Researcher: The target is a cytochrome c from Burkholderiales: MRRNKTARGQRGLAALFLLTALSLSVEANAQAGREKAAQCFTCHGADGIAKTPDAPNLAGQNEAYLVKAINDYKSGARKHEIMAMMTRNLSAAEIGQLAAYYSRIEIVVKVP

The starting design is an antibody Fv, numbered sequentially along each chain: VH: QVQLVQSGAEVKKPGASVKVSCKGSGYTFTYFSMHWVRQAPGQRLEWIGEIDTKNGKTKYNQKFKGRVTLTVDISASTAYMELSSLRSEDTAVYYCARSIKFAGVALDIWGQGTLVTVSS VL: DVVMTQSPLSLPVTPGEPASISCRSSQSLLDEDGFNYLNWYLQKPGQSPQLLIYGASFRFSGVPDRFSGSGSGTDFTLKISRVEAEDVGVYYCMQDLGLPYTFGQGTKVEIK

The two are predicted to dock like this:
Amino acid sequence: MRRNKTARGQRGLAALFLLTALSLSVEANAQAGREKAAQCFTCHGADGIAKTPDAPNLAGQNEAYLVKAINDYKSGARKHEIMAMMTRNLSAAEIGQLAAYYSRIEIVVKVP
Amino acid sequence: QVQLVQSGAEVKKPGASVKVSCKGSGYTFTYFSMHWVRQAPGQRLEWIGEIDTKNGKTKYNQKFKGRVTLTVDISASTAYMELSSLRSEDTAVYYCARSIKFAGVALDIWGQGTLVTVSS
Amino acid sequence: DVVMTQSPLSLPVTPGEPASISCRSSQSLLDEDGFNYLNWYLQKPGQSPQLLIYGASFRFSGVPDRFSGSGSGTDFTLKISRVEAEDVGVYYCMQDLGLPYTFGQGTKVEIK
């Protein structure tokens, strides 16, 4: 009886600790993504709302799509003069960070 | 090959005007704003102004007090800078440069420069 | 006008050794989104300037990774981890936050 309550309490604390540790790791990765994304801000916005008419909004776009699109600009499979220059030096890890940052921006849609 | 090619050197007298051309090639001219920067002998770079190559909207360094006019000919992919009422202190190399940014400036491609000499 | 002040103005270097150039602005170049409006250019002898760094720390496409930028607000640094003979020339910082955009005095880097 007492051993089961203690074991149950330790499982609850261990599960809460694991969930908390995982949450902190996700937040640290998101912060690193924002720092890396600063290079994109003057065109795509820090909030993913484009600042120039020739740049698309990025807020809430699918993460896998963003990874593919950035890689396509980098390889030349997708053509755009500025995006090719901006993506040329990005590593796979950096591309993942940028995609995670922008894809996780929450958007609210008002349907007319 | 992305490049900006400027018109040749000019020798002018005080009070005259000069018009420098800058032809862009190897890229989509209207995707990039055009900027003008000068460098007097032994001096730092000095920003003169910018023009939005799509709509012709300009911004100028107020130091030039309306002596500078920036224009574009989109069909020729060419930008122009005209500087009037020239003074000896306007003797400098004048550069055109395109910007990859529209909010602020990041000048990735520069012309070869045009020496303008103002002397009596 | 925002005044940009570089130091040193002359920097003799030995190939293979590090170099460091300081740039200070008369007002903060940091915007509310955390972007620093600070660029670095190199003008090699007899050539037009070339872009090295934008946004204080983002290396432009094709620029060797021995070049790095750091700093925020009013104090910025360009570092060359291992100077090569081709790195000689005049280095300029430039603010692009407010009109007129302004450059530093330049730092002449030369082989001693």

How does it sit?

Modeller: The structures and binding effects, however plausible, are all computed rather than measured. Heavy-chain Thr28 hydrogen-bonds to target Glu81, heavy-chain Phe32 and Ile100 cover the helix bearing target Ile82 and Met85, and heavy-chain Lys54 pairs with target Asp54. Light-chain Phe35, Tyr54 and Phe58 lie along another helical stretch, at target Ala38, Gln39 and Thr42.

Researcher: With that as the baseline, what about heavy-chain Tyr27→Lys, Thr28→Arg and Asp108→Leu with light-chain Phe58→Lys?

Modeller: Predicted binding is greatly reduced. In the baseline, heavy-chain Thr28 bonds to target Glu81 and light-chain Phe58 rests against target Ala38 and Gln39, while the other two residues only graze the target. The mutant has no reliable placement, and no single edit can be blamed.

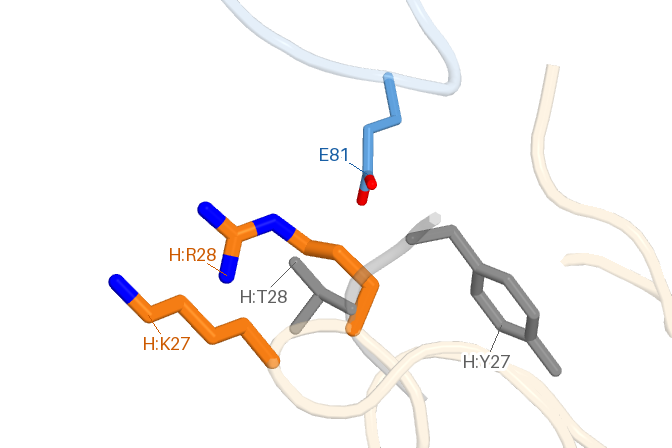
Heavy-chain Thr28→Arg and Tyr27→Lys are overlaid on the baseline pose near target Glu81, with old side chains gray, new ones orange and target residues blue. Each close-up shows one of several predicted models, with close polar atoms joined by dashes; the discussion ignores those that don't recur across predictions.

Researcher: And heavy-chain Thr28→His?

Modeller: It is computed to be strongly unfavorable. Threonine makes both a backbone and a side-chain hydrogen bond with target Glu81. The bulkier histidine may not fit that arrangement, though its contacts are too uncertain to describe.

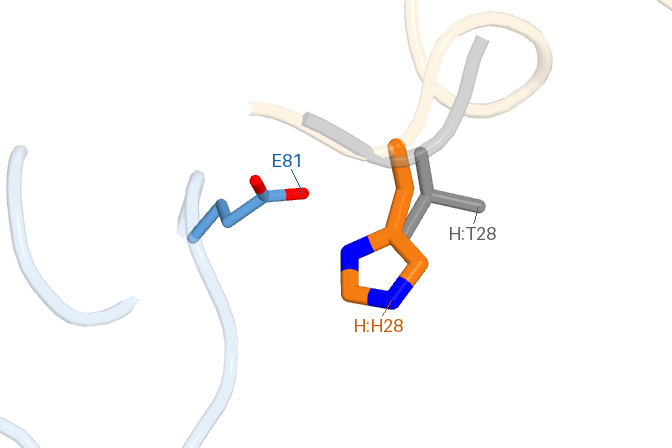
Heavy-chain Thr28→His is shown beside target Glu81.

Researcher: What about heavy-chain Lys101→Arg with light-chain Phe35→Tyr?

Modeller: This mutant is predicted to bind more tightly and becomes the baseline. Where lysine leans on target Thr42, arginine forms a salt bridge with target Asp54. Tyrosine keeps the ring contact with target Ala38 and Thr42, while heavy-chain Phe32 leaves target Glu81. The new charge pair may help, but neither edit is tested alone.

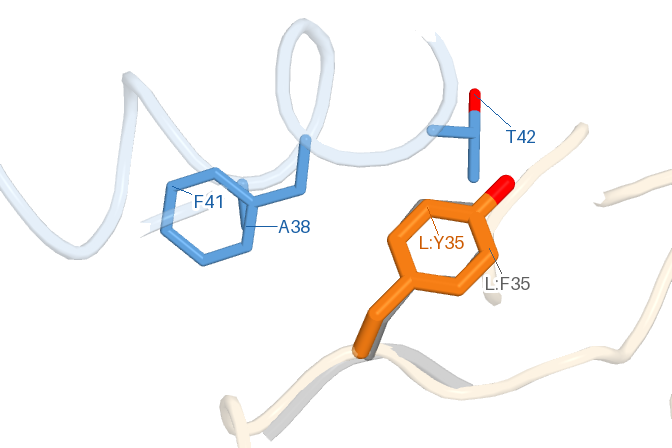
Light-chain Phe35→Tyr is shown with target Ala38, Phe41 and Thr42.

Researcher: How about heavy-chain Arg101→Tyr with light-chain Asp33→Tyr?

Modeller: The modelled interface deteriorates sharply, leaving no dependable pose. Both old residues form salt bridges, the arginine with target Asp54 and the aspartate with target Lys51. The aspartate also contacts target Arg34, Phe41 and Ala46. Neutral tyrosines can replace neither charge, which may explain the loss.

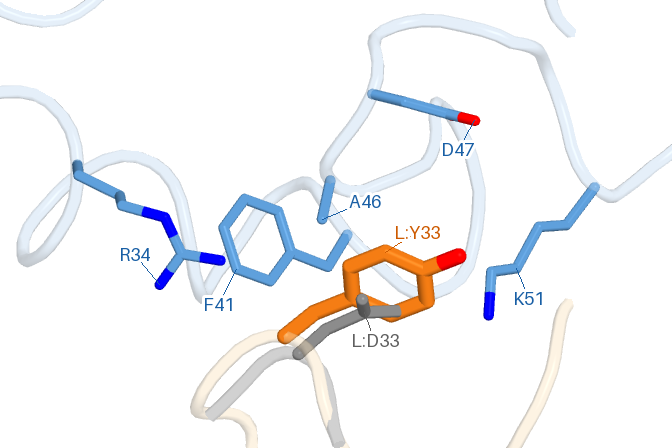
Light-chain Asp33→Tyr is overlaid on the baseline pose near target Arg34, Phe41, Ala46 and Lys51.

Researcher: And heavy-chain Ala103→Tyr with Asp108→Lys?

Modeller: The pair is predicted to bind far more weakly. The alanine only brushes target Thr42 and Thr52, and the aspartate target Met85. Added bulk or reversed charge could disturb their loop, CDR-H3, but the mutant cannot be placed reliably enough to tell.

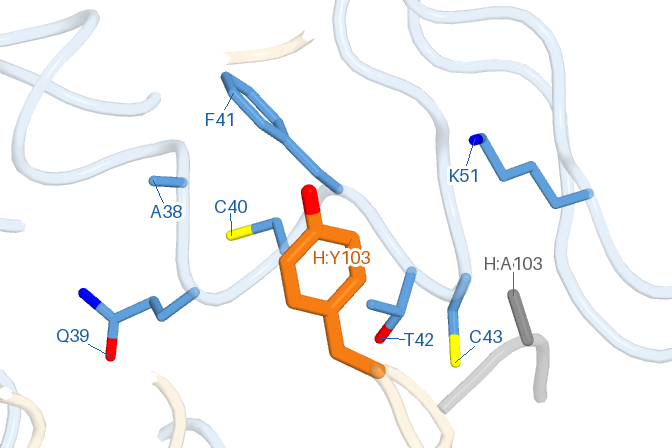
Heavy-chain Ala103→Tyr is overlaid on the baseline pose near target Phe41, Thr42, Cys43 and Lys51.

Researcher: What happens with heavy-chain Ile100→Val and Arg101→Tyr plus light-chain Phe60→Arg and Ser61→Phe?

Modeller: Predicted binding is much reduced, and the new contacts are unresolved. The edits shorten an isoleucine lying against target Ile82 and Met85, and remove the groups that pair with target Asp54 and hydrogen-bond to target Arg88. The old phenylalanine makes only glancing contact. Any of these changes could contribute.

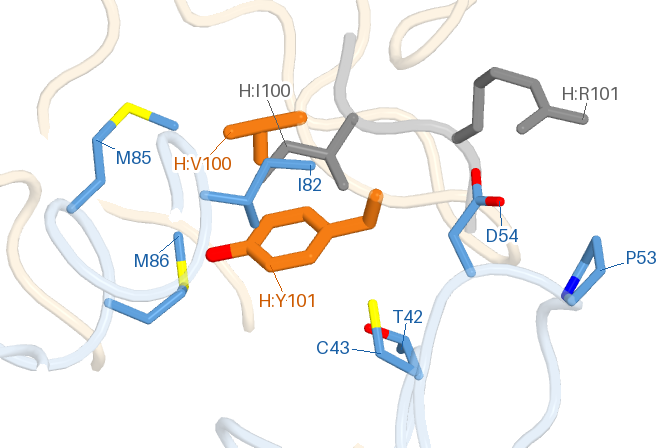
Heavy-chain Ile100→Val and Arg101→Tyr are overlaid on the baseline pose near target Thr42, Asp54, Ile82 and Met85.

Researcher: And heavy-chain Tyr27→Lys with Arg101→Leu?

Modeller: That is computed to be highly unfavorable, with no trustworthy pose. The tyrosine only skims target Glu81, whereas the arginine has a salt bridge to target Asp54 that leucine cannot make. That loss is a plausible cause, though the lysine may also matter.

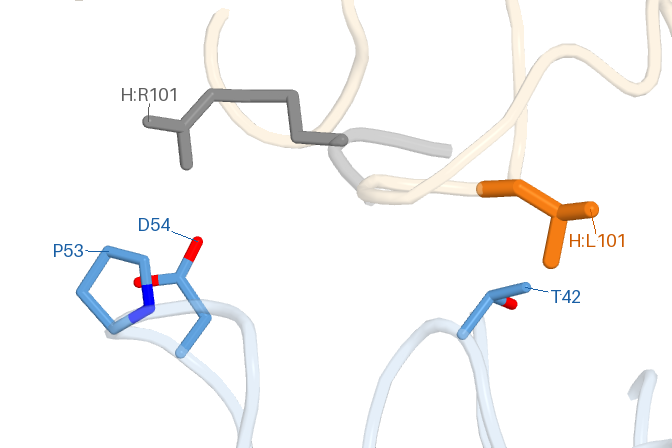
Heavy-chain Arg101→Leu is overlaid on the baseline pose near target Thr42, Pro53 and Asp54.

Researcher: What about heavy-chain Phe32→Leu with light-chain Phe58→Trp?

Modeller: This mutant is predicted to bind much more weakly. The heavy-chain ring covers target Ile82 and Met85, and the light-chain ring target Ala38 and Gln39. Both replacements are hydrophobic, so shape may matter here, but there is no settled pose to confirm it.

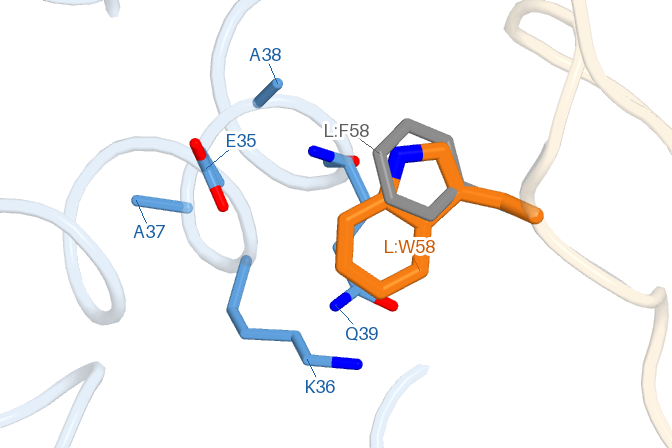
Light-chain Phe58→Trp is overlaid on the baseline pose near target Glu35, Ala38 and Gln39.

Researcher: How about heavy-chain Thr28→Asn, Phe102→Gln and Ala103→Thr with light-chain Tyr35→His?

Modeller: The modelled interface deteriorates badly. Asparagine keeps only the backbone hydrogen bond to target Glu81. Glutamine meets target Thr52 instead of Thr42 and Cys43, and the new threonine reaches target Lys51. Histidine stays on target Thr42 but trades packing against target Ala38 for a bond to its backbone. Heavy-chain Ile100 also loses target Met85, and light-chain Tyr54 loses target Gln39. The new contacts apparently cannot repay the lost packing.

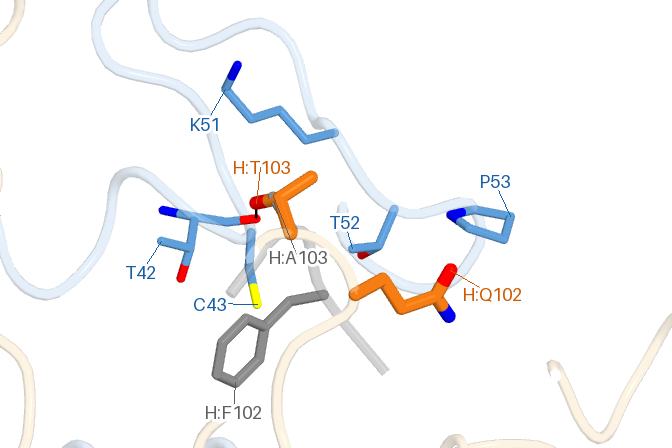
Heavy-chain Phe102→Gln and Ala103→Thr are shown with target Thr42, Cys43, Lys51 and Thr52.

Researcher: And heavy-chain Gly104→Ala?

Modeller: Predicted binding is improved, and the edit joins the baseline. Glycine hardly reaches target Thr42, whereas alanine sits against it. The added methyl group probably fills a small gap, and it may also steady the loop.

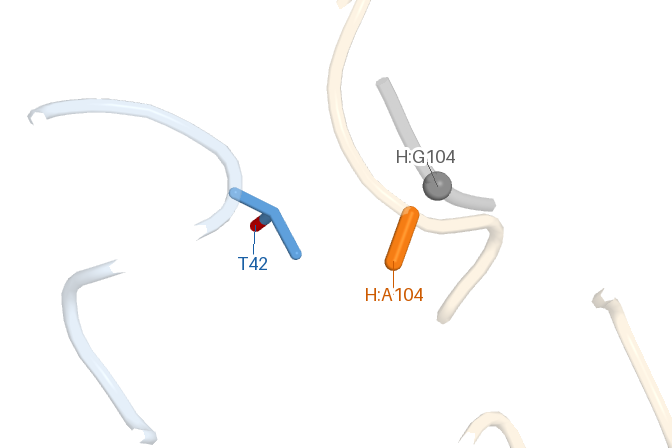
Heavy-chain Gly104→Ala is shown beside target Thr42.

Researcher: What does heavy-chain Tyr31→Thr do?

Modeller: Predicted binding is essentially unchanged, so the baseline stays. Tyrosine contacts target Glu81 and Ile82, and threonine only the latter. Heavy-chain Phe32 picks up target Glu81 and Met85, and heavy-chain Lys54 pairs with target Asp54, while contacts with target Pro53 and Asn89 are lost. The shifts seem to cancel.

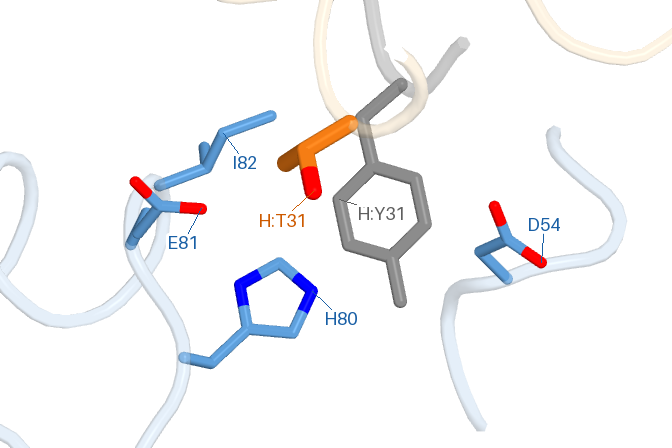
Heavy-chain Tyr31→Thr is shown with target His80, Glu81 and Ile82.

Researcher: And heavy-chain Thr28→Arg and Tyr31→Arg with light-chain Phe58→His and Ser61→Ile?

Modeller: Together they are computed to be very unfavorable. Heavy-chain Arg31 gains a salt bridge to target Glu81 but leaves target Ile82 for His80, and heavy-chain Arg28 keeps only the backbone bond to that glutamate. Histidine holds target Gln39 without Ala38, and isoleucine touches target Arg88 without serine's hydrogen bond. The added charge pair appears insufficient to offset these losses.

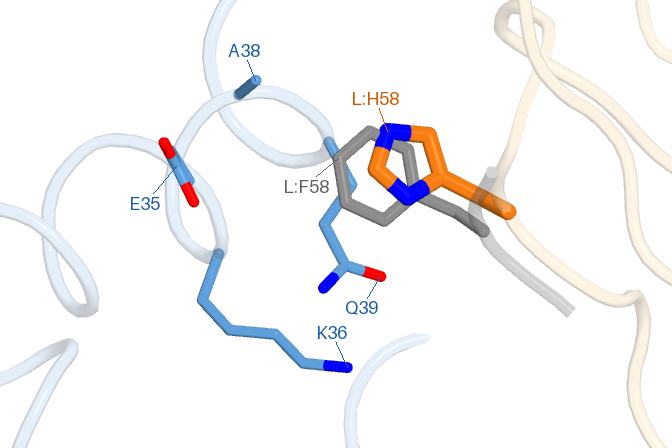
Light-chain Phe58→His is shown with target Glu35, Lys36, Ala38 and Gln39.

Researcher: What about heavy-chain Gly26→Lys, Tyr31→Thr, Phe102→Gly and Ala106→Phe?

Modeller: The modelled interface improves, and all four edits enter the baseline. Heavy-chain Phe106 reaches target Met86, where alanine has no lasting contact, and an aromatic ring suits methionine's nonpolar side chain. The new glycine gives up packing against target Thr52 and Pro53, while heavy-chain Ala103 settles onto target Thr42. Threonine retains target Ile82, and heavy-chain position 26 makes no stable contact either way. The methionine contact may drive the gain, but it is not isolated.

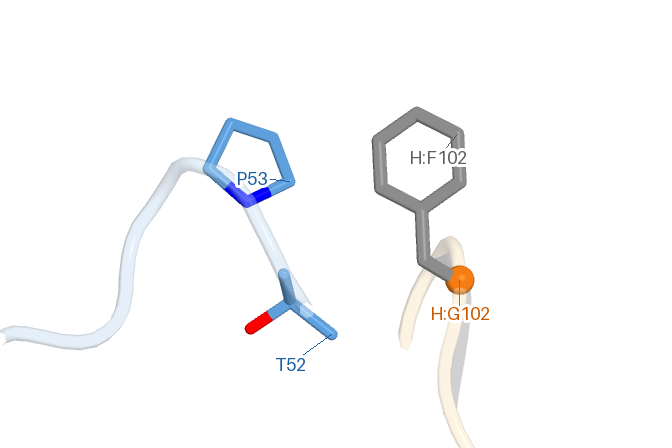
Heavy-chain Phe102→Gly is shown with target Thr52 and Pro53.

Researcher: How about heavy-chain Phe32→Tyr and Arg101→Asp with light-chain Tyr37→His and Phe60→Tyr?

Modeller: This mutant is predicted to bind more weakly. Heavy-chain Tyr32 hydrogen-bonds to target Glu81 while heavy-chain Thr28 loses a bond there, perhaps through competition. Light-chain Tyr60 keeps the backbone bond to target Asn89 but loses target Met85, and histidine drops a faint contact with target Thr42. In this baseline heavy-chain Arg101 only grazes the target, as does the aspartate, so a broken salt bridge is not the explanation.

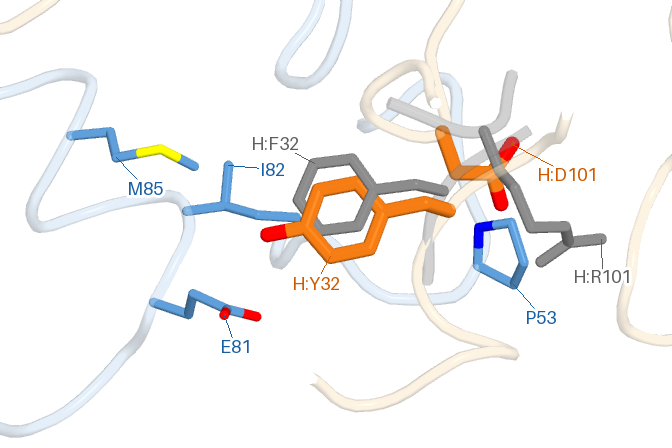
Heavy-chain Phe32→Tyr and Arg101→Asp are shown with target Pro53, Glu81, Ile82 and Met85.

Researcher: And heavy-chain Phe106→Val with light-chain Tyr35→Asn?

Modeller: Predicted binding is sharply reduced. Valine falls short of target Met86, and asparagine meets target Phe41 instead of Ala38 and Thr42. Light-chain contacts with target Gln39 and Asn89 also disappear, despite heavy-chain gains at target Asp54 and Met85. Either ring, or both, may be needed to seat the binder.

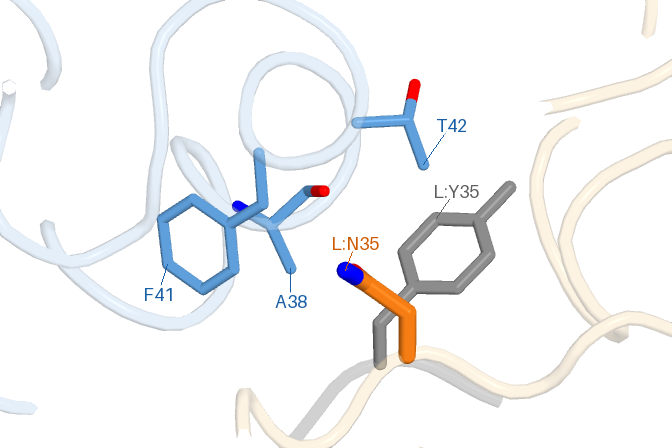
Light-chain Tyr35→Asn is shown with target Ala38, Phe41 and Thr42.

Researcher: What does heavy-chain Tyr27→His do?

Modeller: It leaves predicted binding about the same and is not carried forward. Tyrosine brushes target Glu81, while histidine has no persistent contact. Heavy-chain Thr28 loses both bonds to that glutamate and light-chain Tyr35 leaves target Ala38, but a new salt bridge from heavy-chain Arg98 to target Glu81 may compensate.

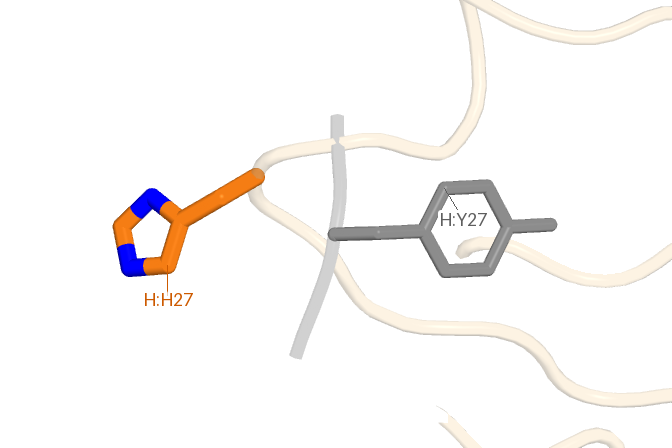
Heavy-chain Tyr27→His is shown with the baseline binder overlaid on the mutant's pose.

Researcher: And heavy-chain Phe106→Arg with light-chain Phe58→His?

Modeller: The modelled interface deteriorates severely. Arginine gives up target Met86 and hydrogen-bonds to the backbone of target Gln39. Histidine keeps target Gln39 but loses Ala38, and light-chain Arg59 loses its backbone bond to target Asn89. Polar groups seem poor substitutes for this pair of rings, though their separate effects are unknown.

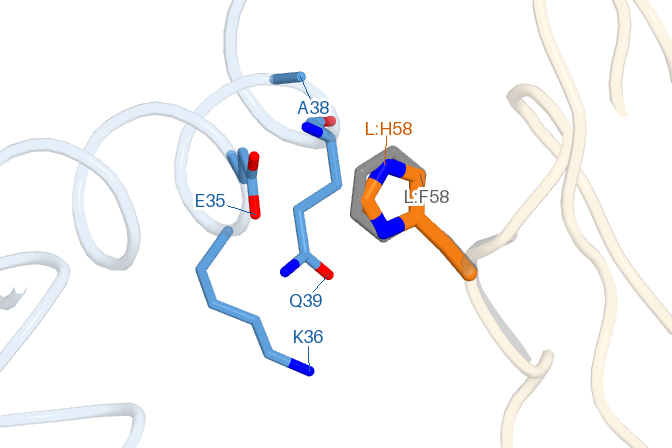
Light-chain Phe58→His is shown near target Glu35, Lys36, Ala38 and Gln39.

Researcher: Which design ranks best overall?

Modeller: The one with this sequence: VH: QVQLVQSGAEVKKPGASVKVSCKGSKYTFTTFSMHWVRQAPGQRLEWIGEIDTKNGKTKYNQKFKGRVTLTVDISASTAYMELSSLRSEDTAVYYCARSIRGAAVFLDIWGQGTLVTVSS VL: DVVMTQSPLSLPVTPGEPASISCRSSQSLLDEDGYNYLNWYLQKPGQSPQLLIYGASFRFSGVPDRFSGSGSGTDFTLKISRVEAEDVGVYYCMQDLGLPYTFGQGTKVEIK

It carries heavy-chain Gly26→Lys, Tyr31→Thr, Lys101→Arg, Phe102→Gly, Gly104→Ala and Ala106→Phe, plus light-chain Phe35→Tyr. It is predicted to bind far more tightly than the start, with a confidently modelled interface.

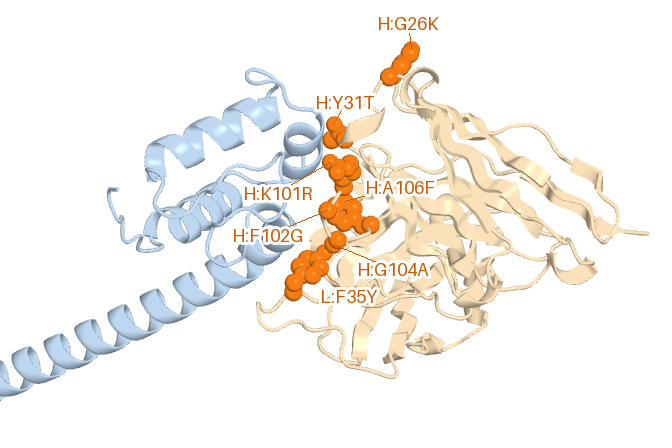
The whole final complex is shown with the target pale blue, the binder pale orange and the side chains that differ from the start as orange spheres.

Researcher: What does this target want from a binder?

Modeller: The predictions favor close packing over two helical patches. At target Ala38, Gln39 and Thr42, that means aromatic light-chain Tyr35, Tyr54 and Phe58 alongside small heavy-chain Ala103 and Ala104, the last being the only gain traced to a single edit. At target Ile82, Met85 and Met86, it means hydrophobic heavy-chain Phe32, Ile100 and Phe106 with light-chain Phe60. Heavy-chain position 31 accepts tyrosine or threonine.

Around those patches they favor short polar partners: heavy-chain Thr28 for target Glu81, light-chain Asp33 for target Lys51, and light-chain Ser61 for target Arg88. Heavy-chain Arg101 is retained, although its salt bridge does not persist.

They disfavor histidine at heavy-chain position 28. On the less direct evidence of combined edits, they also disfavor bulky replacements for the short polar partners, polar residues at light-chain position 35, lysine, histidine or tryptophan at light-chain position 58, and a smaller or charged side chain at heavy-chain position 106.